A phenylalanine, lying on a strand two positions from a leucine, marked the middle of the binding site on the target, a bacterial EfeO-type cupredoxin-like domain-containing protein. Prolines and an isoleucine extended this hydrophobic patch, and arginines and glutamates bordered it.

Target sequence: MAVLGLLLLPGLSTAGPSDDVPTPQQQEQRIELLMRNYDFALSDPRPIRFGVPTVIILRNQDIVPHGFQSSALPTLRIRAQGEGLTAYGIGIEGFHVDPGKTLVLHFVPESNARLTFRCDLHPQMKGELFVLEIPSA

Starting nanobody (VHH): QVQLVESGGGLVQPGGSLRLSCAASGSISGFLLTGWYRQAPGEQRESVASMTSSGKTNYADSVKGRFTISRDNAKNTVALQMNSLKPEDTAVYYCHALLKRRGKYEDYWGQGTQVTVSS

Modelled complex:
Amino acid sequence: MAVLGLLLLPGLSTAGPSDDVPTPQQQEQRIELLMRNYDFALSDPRPIRFGVPTVIILRNQDIVPHGFQSSALPTLRIRAQGEGLTAYGIGIEGFHVDPGKTLVLHFVPESNARLTFRCDLHPQMKGELFVLEIPSA
Amino acid sequence: QVQLVESGGGLVQPGGSLRLSCAASGSISGFLLTGWYRQAPGEQRESVASMTSSGKTNYADSVKGRFTISRDNAKNTVALQMNSLKPEDTAVYYCHALLKRRGKYEDYWGQGTQVTVSS
Repeated sequence: MAVLGLLLLPGLSTAGPSDDVPTPQQQEQRIELLMRNYDFALSDPRPIRFGVPTVIILRNQDIVPHGFQSSALPTLRIRAQGEGLTAYGIGIEGFHVDPGKTLVLHFVPESNARLTFRCDLHPQMKGELFVLEIPSA
Repeated sequence: QVQLVESGGGLVQPGGSLRLSCAASGSISGFLLTGWYRQAPGEQRESVASMTSSGKTNYADSVKGRFTISRDNAKNTVALQMNSLKPEDTAVYYCHALLKRRGKYEDYWGQGTQVTVSS
């Protein structure tokens, strides 16, 4: 008697962009940036390195849309990932994030900088992040 | 051209204290950011503490409540008070400054001072 119909193919757990998988190598900088109470909050506001692949995770925790705009963005090659959408290119001036949504930005900062950013929808909502040339060895 | 020179490193027992000092040999007028970094053997240099020109400070989670950054603009010095030292604080500590000159951002680093926390 052959039990031919009970082939449970093992689900291939392909590693997508999993937010819970630890990175074994220090090849990427991750920044969580919360938009809450009409303000920006960095969970870790320490400076970052230029020349290193960088990920900003923008989380809108308010019930209104918020923007993330900076004069530094148009010179960066950005890959932006939202729900059901990936956008990429150069010349992007800013993003809007709908209430309760997350936007993930990938880029490589190309110089040391004081990165100032603001919400273009709420003019008093501002923040800054420093990008430094930090010697590696 | 700014030169940064650290001092105050040394050997200390766990639970002890050290004060690092960083003297700038040129004008520090207009420092946008200054701070302390550390590097242990085989590791990347990491931010320990930073201070903006307006006096806003930031600290690594591992040193919050134990380390304090301060700045004396008249003496062109930056200090790091390190209390309750632990063996994991053992590293070379580097002073850092960021300036903007002629539209360009420039990072300056000291040569480092060794801090060793060992019983």

Every structure and binding effect described here was predicted by computation, not measured. Numbering is sequential along each chain and follows no antibody scheme.

At the start, binder L33 and L98 lay against that central pair, target F130 and L132. The binder's CDR3 also reached target N112 to R114 and E133, while framework residues Y37, R45 and W109 gathered around target I134. Each candidate was built on the reference, the best design so far, and compared with it.

## Candidate 1: S50F

With S50F in CDR2, predicted binding was stronger. The serine had only grazed target P47, whereas the phenylalanine lay along target P45, R46 and P47. The ring probably supplied a broad nonpolar face for this proline-rich loop. Binder L33 lost target P47 and binder A60 lost target R46, but the candidate became the reference.

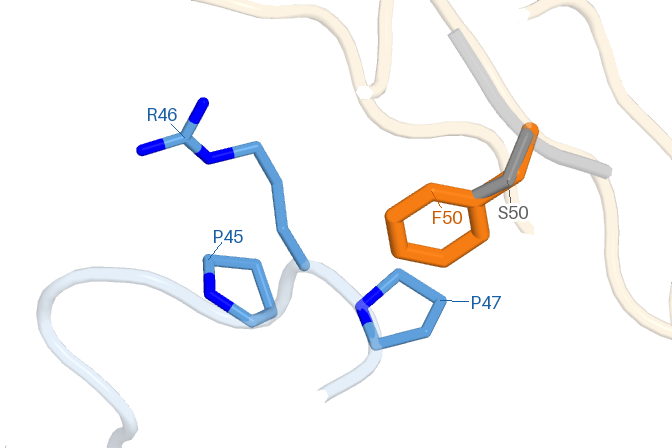
S50F beside target P45, R46 and P47, with the old side chain in gray, the new one in orange and target residues in blue. These views use one predicted model apiece and draw its polar contacts as dashes; the text goes by what most predictions agree on, which may be fewer bonds.

## Candidate 2: L98N+Y105T

The CDR3 pair L98N+Y105T made the modelled interaction much weaker. In the reference, L98 had covered target F130 and L132, and Y105 had spanned target N112 to R114. The candidate could not be placed reliably, so its contacts were unknown. A polar amide facing the hydrophobic patch was a plausible cause, though the swaps were not separated.

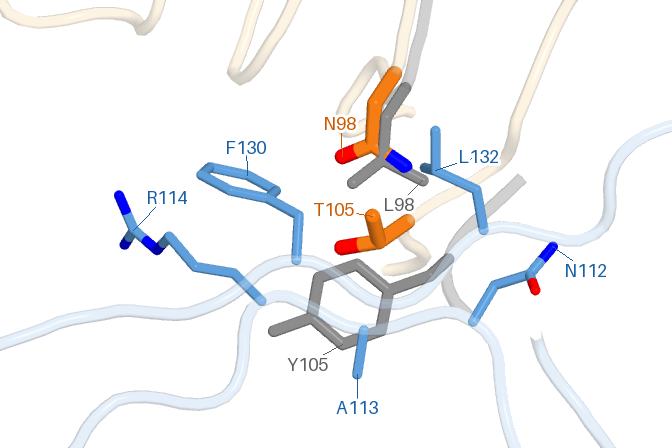
L98N+Y105T with target N112, A113, R114, F130 and L132.

## Candidate 3: N58D

The predicted effect of N58D in CDR2 was negative. Aspartate touched target P45 just as asparagine had, while the backbone of binder Y105 lost its hydrogen bond to target N112. A charge beside a nonpolar proline may have been costly to desolvate.

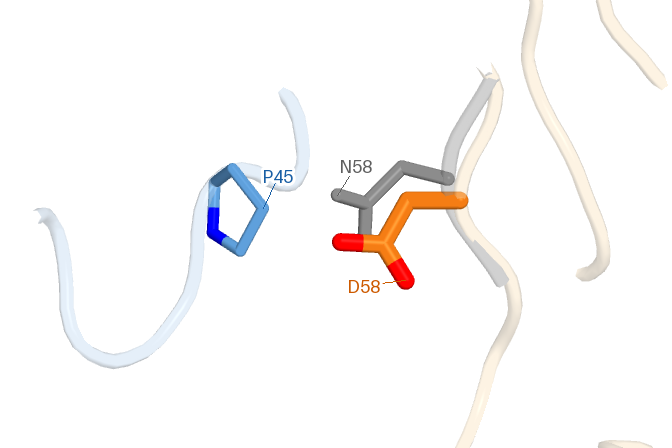
N58D next to target P45.

## Candidate 4: L33F+T52I

Combining CDR1 and CDR2 swaps in L33F+T52I left predicted binding far weaker. F33 kept the leucine's contacts with target F130 and L132 and added target P47. I52 rested on target F130, as threonine had. Extra bulk around the central ring may have fitted poorly, but the contacts did not show which swap was responsible.

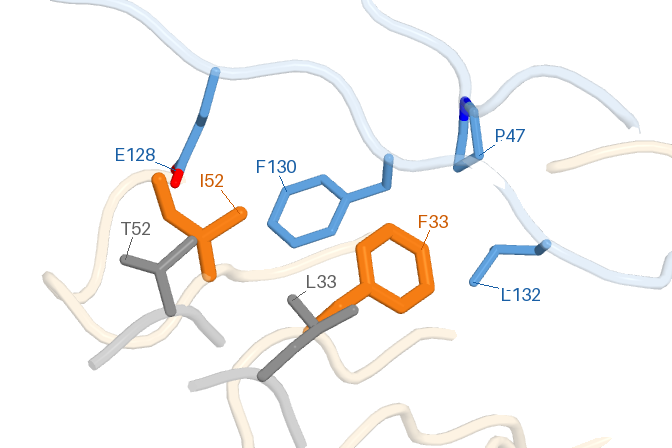
L33F+T52I among target P47, E128, F130 and L132.

## Candidate 5: N58Y

After N58Y, the modelled interaction was about the same. Tyrosine held on to target P45 and extended to target R46. The added contact brought no evident benefit, and the reference kept its asparagine.

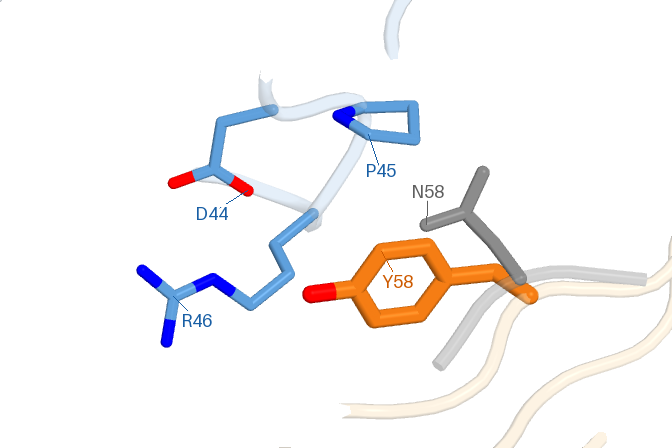
N58Y with target D44, P45 and R46.

## Candidate 6: Y105E+D107N

Y105E+D107N in CDR3 had a negative predicted effect. E105 formed a salt bridge with target R114 but let go of target N112. N107 stayed on target L132, exchanging the aspartate's hydrogen bonds to target N112 and E133 for bonds to the backbone of target N112 and V131.

Binder L32 gained target R114, while binder L33, Y37 and R45 lost target L132, I134 and P135, respectively. Those hydrophobic losses may have outweighed the new salt bridge.

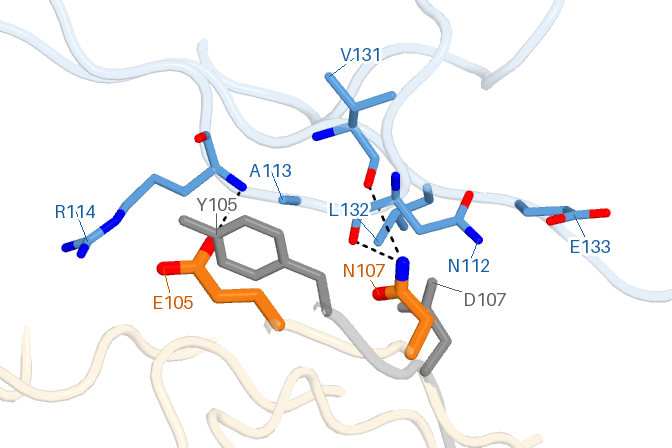
Y105E+D107N with target N112 to R114 and V131 to E133.

## Candidate 7: L98T+D107Y

For L98T+D107Y, predicted binding was much weaker, and no dependable model of the complex emerged. The swaps removed the leucine on target F130 and L132 and the aspartate bonded to target N112 and E133. Shorter, more polar threonine probably covered the patch poorly, although the bulky tyrosine could also have contributed.

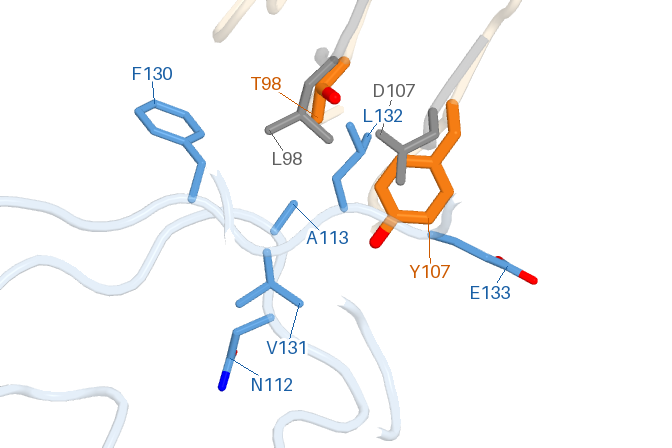
L98T+D107Y with target N112, A113 and F130 to E133.

## Candidate 8: Y105N

The single swap Y105N was roughly neutral for predicted binding. Asparagine gave up the ring's contacts with target A113 and R114 but stayed against target N112, hydrogen bonding to its backbone. Binder L98 shifted from target F130 to N112. The aromatic ring therefore looked dispensable, though this swap was not carried forward.

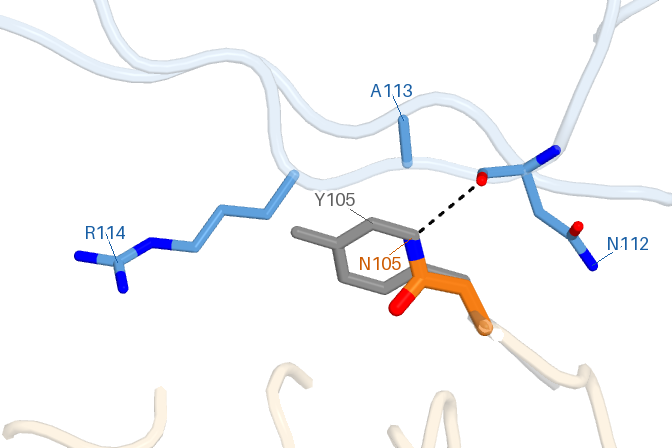
Y105N beside target N112, A113 and R114.

## Candidate 9: L98G

With L98G, the modelled interaction got weaker. Glycine made no lasting contact where leucine had met target F130 and L132. Binder Y105 reached target F130 but lost its hydrogen bond to target N112, and binder L32 picked up target R114. Binder L33 and S47 came away from target L132 and R46, respectively. This isolated swap suggested that the leucine filled a space its neighbours could not make up for.

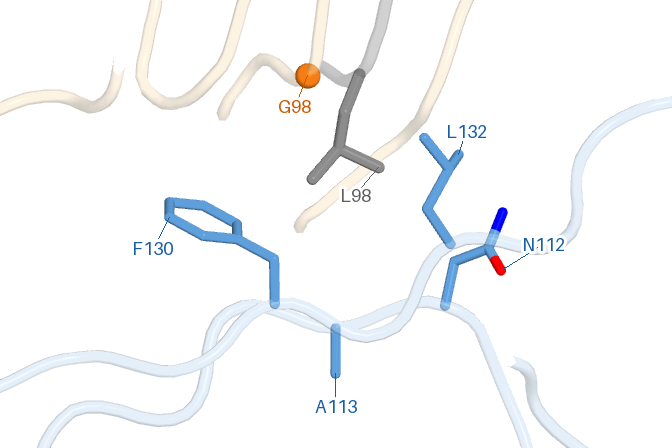
L98G with target N112, A113, F130 and L132.

## Candidate 10: D107E

D107E left predicted binding essentially unchanged, although the nanobody sat differently on the target. Aspartate had hydrogen bonded to target N112 and the E133 backbone. The longer glutamate instead touched target P47 and L132 and formed a salt bridge with target R49. One arrangement apparently substituted for the other, and the reference stayed as it was.

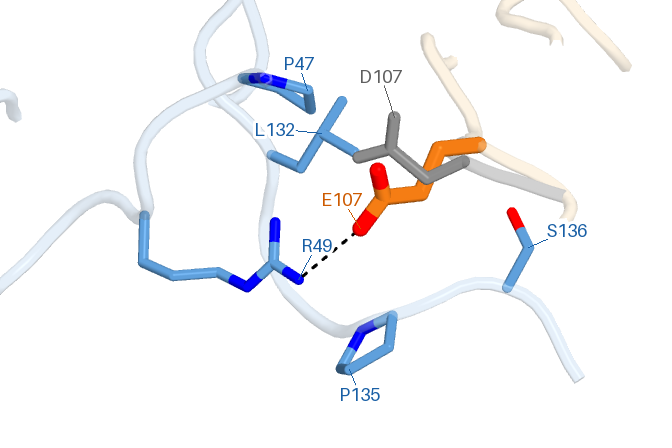
D107E with target P47, R49, L132, P135 and S136, the old binder overlaid on the new pose.

## Candidate 11: L33F

On its own, L33F had a strongly negative predicted effect. The ring again added target P47 to the leucine's contacts with target F130 and L132, and binder Y105 lost its backbone hydrogen bond to target N112. This swap alone could thus account for candidate 4. Position 33 seemed to need leucine's size and shape, even though phenylalanine touched more of the target.

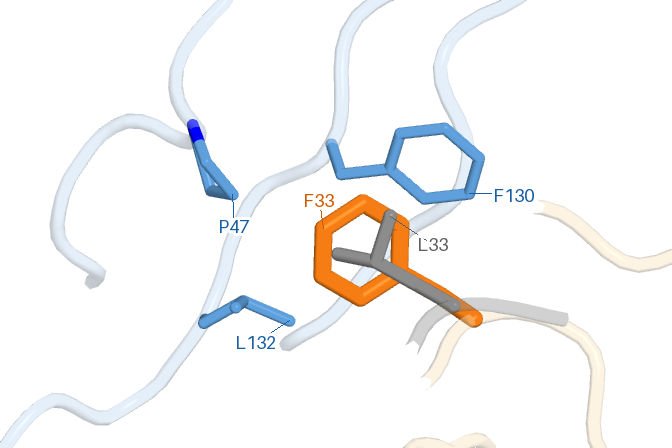
L33F against target P47, F130 and L132.

## Candidate 12: Y105M

Y105M weakened the modelled interaction. Methionine touched only target N112, without the tyrosine's backbone hydrogen bond or its reach to target A113 and R114. Asparagine had given up that same reach at no predicted cost, so a flexible nonpolar chain may simply have been a poorer partner for the target's polar N112.

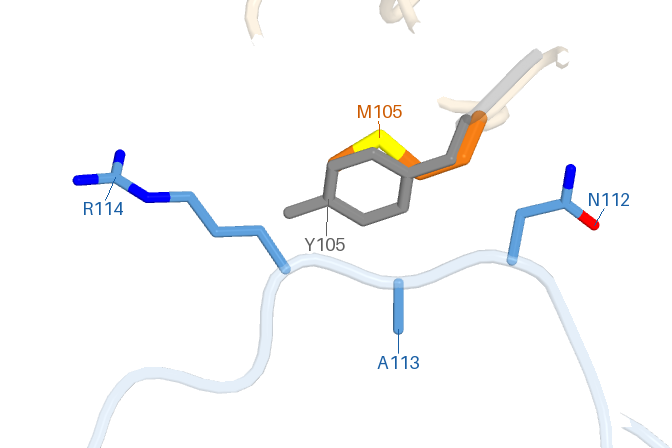
Y105M near target N112, A113 and R114.

## Candidate 13: F50L+L98N

F50L+L98N gave far weaker predicted binding, with no trustworthy placement on the target. It removed both the ring lying along target P45 to P47 and the leucine over target F130 and L132. Both candidates containing L98N had now fared this way, which cast suspicion on that swap without isolating it.

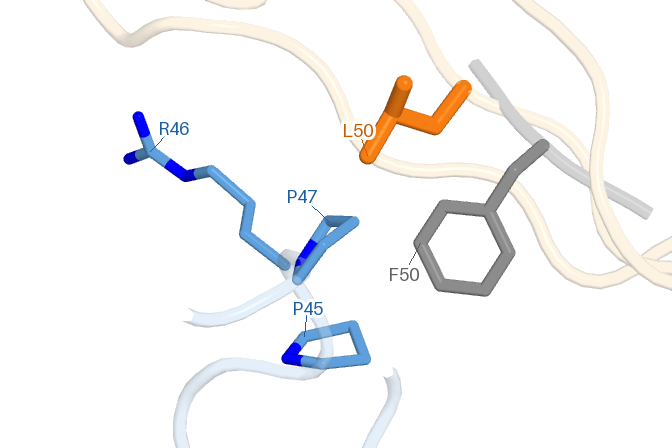
F50L with target P45, R46 and P47.

## Candidate 14: L32E+Y105S

With L32E+Y105S, the modelled interaction got stronger. In CDR1, L32 had scarcely reached target F130, whereas E32 lay against target R114. S105 kept only a contact with target N112, without the backbone hydrogen bond, and binder L98 lost target F130.

The small serine may have left room for glutamate to approach the oppositely charged arginine, although no salt bridge was seen. Neither swap was tried alone, and both entered the reference alongside S50F.

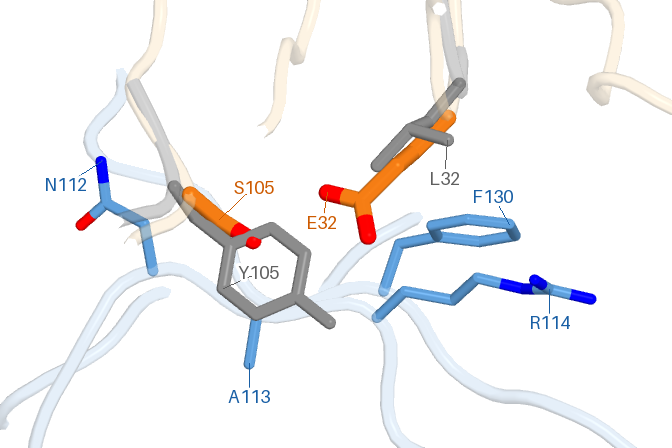
L32E+Y105S with target N112, A113, R114 and F130.

## Candidate 15: T52R+N58I

The CDR2 pair T52R+N58I produced a negative predicted effect. R52 kept the threonine's contact with target F130 and added a salt bridge to target E128, while I58 remained on target P45. Binder L33 gained target P47 and binder Y37 gained target L132, but binder S47 lost target R46. These changes, mostly gains, did not explain the result.

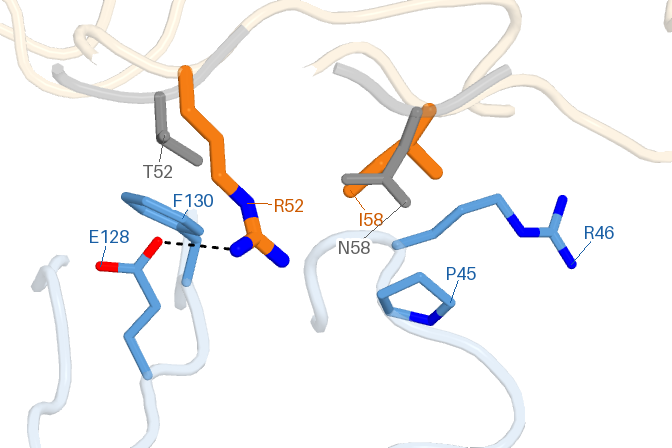
T52R+N58I with target P45, R46, E128 and F130.

## Candidate 16: D107V

For D107V, the predicted effect was positive. Valine gave up the aspartate's hydrogen bonds to target N112 and the E133 backbone, and nestled against target N112 and L132. Binder Y37 gained contact with target L132 as binder H96 lost it. A compact nonpolar group probably suited that leucine, and removing a negative charge near target E133 may also have helped. The swap was kept.

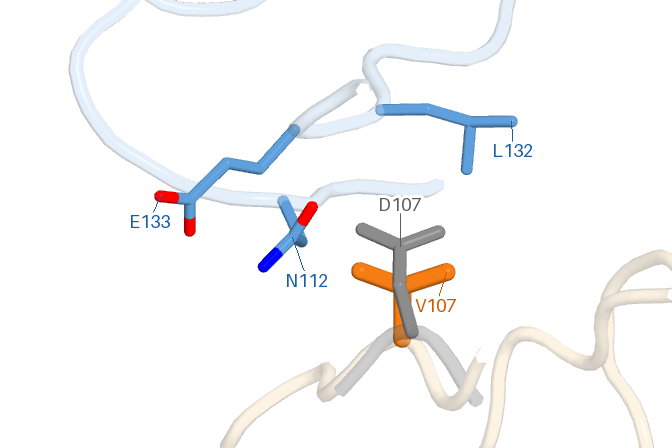
D107V beside target N112, L132 and E133.

## The resulting design

Candidate 16 was the best overall, carrying L32E+S50F+Y105S+D107V. Its predicted binding was much stronger than that of the starting nanobody, and its interface was modelled with confidence.

Final sequence: QVQLVESGGGLVQPGGSLRLSCAASGSISGFELTGWYRQAPGEQRESVAFMTSSGKTNYADSVKGRFTISRDNAKNTVALQMNSLKPEDTAVYYCHALLKRRGKSEVYWGQGTQVTVSS

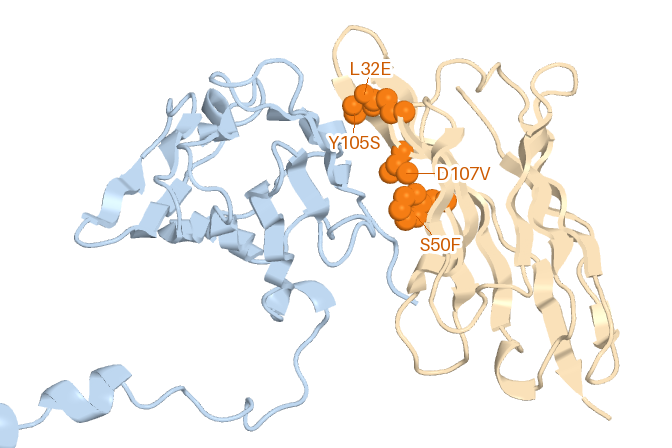
The whole final complex, with the target in pale blue, the binder in pale orange and side chains that differ from the start as orange spheres.

## What this target wanted

The predictions favored a closely fitted hydrophobic core: binder L33 on target F130 and L132, binder L98 and a small nonpolar V107 on target L132, and an aromatic binder F50 along target P45 to P47. Framework Y37, R45 and W109 covered the target's L132 to P135 stretch, but were never varied.

At the rim, the predictions favored an acidic binder residue 32 near target R114, together with a small polar residue 105 beside target N112. Binder position 58 accepted asparagine or tyrosine.

Binder changes to avoid, by the same predictions, were phenylalanine at 33, aspartate at 58, methionine at 105, and glycine or probably a polar residue at 98. No candidate that added a salt bridge strengthened predicted binding, so well-sized nonpolar side chains in the core appeared to matter more than extra charged pairs.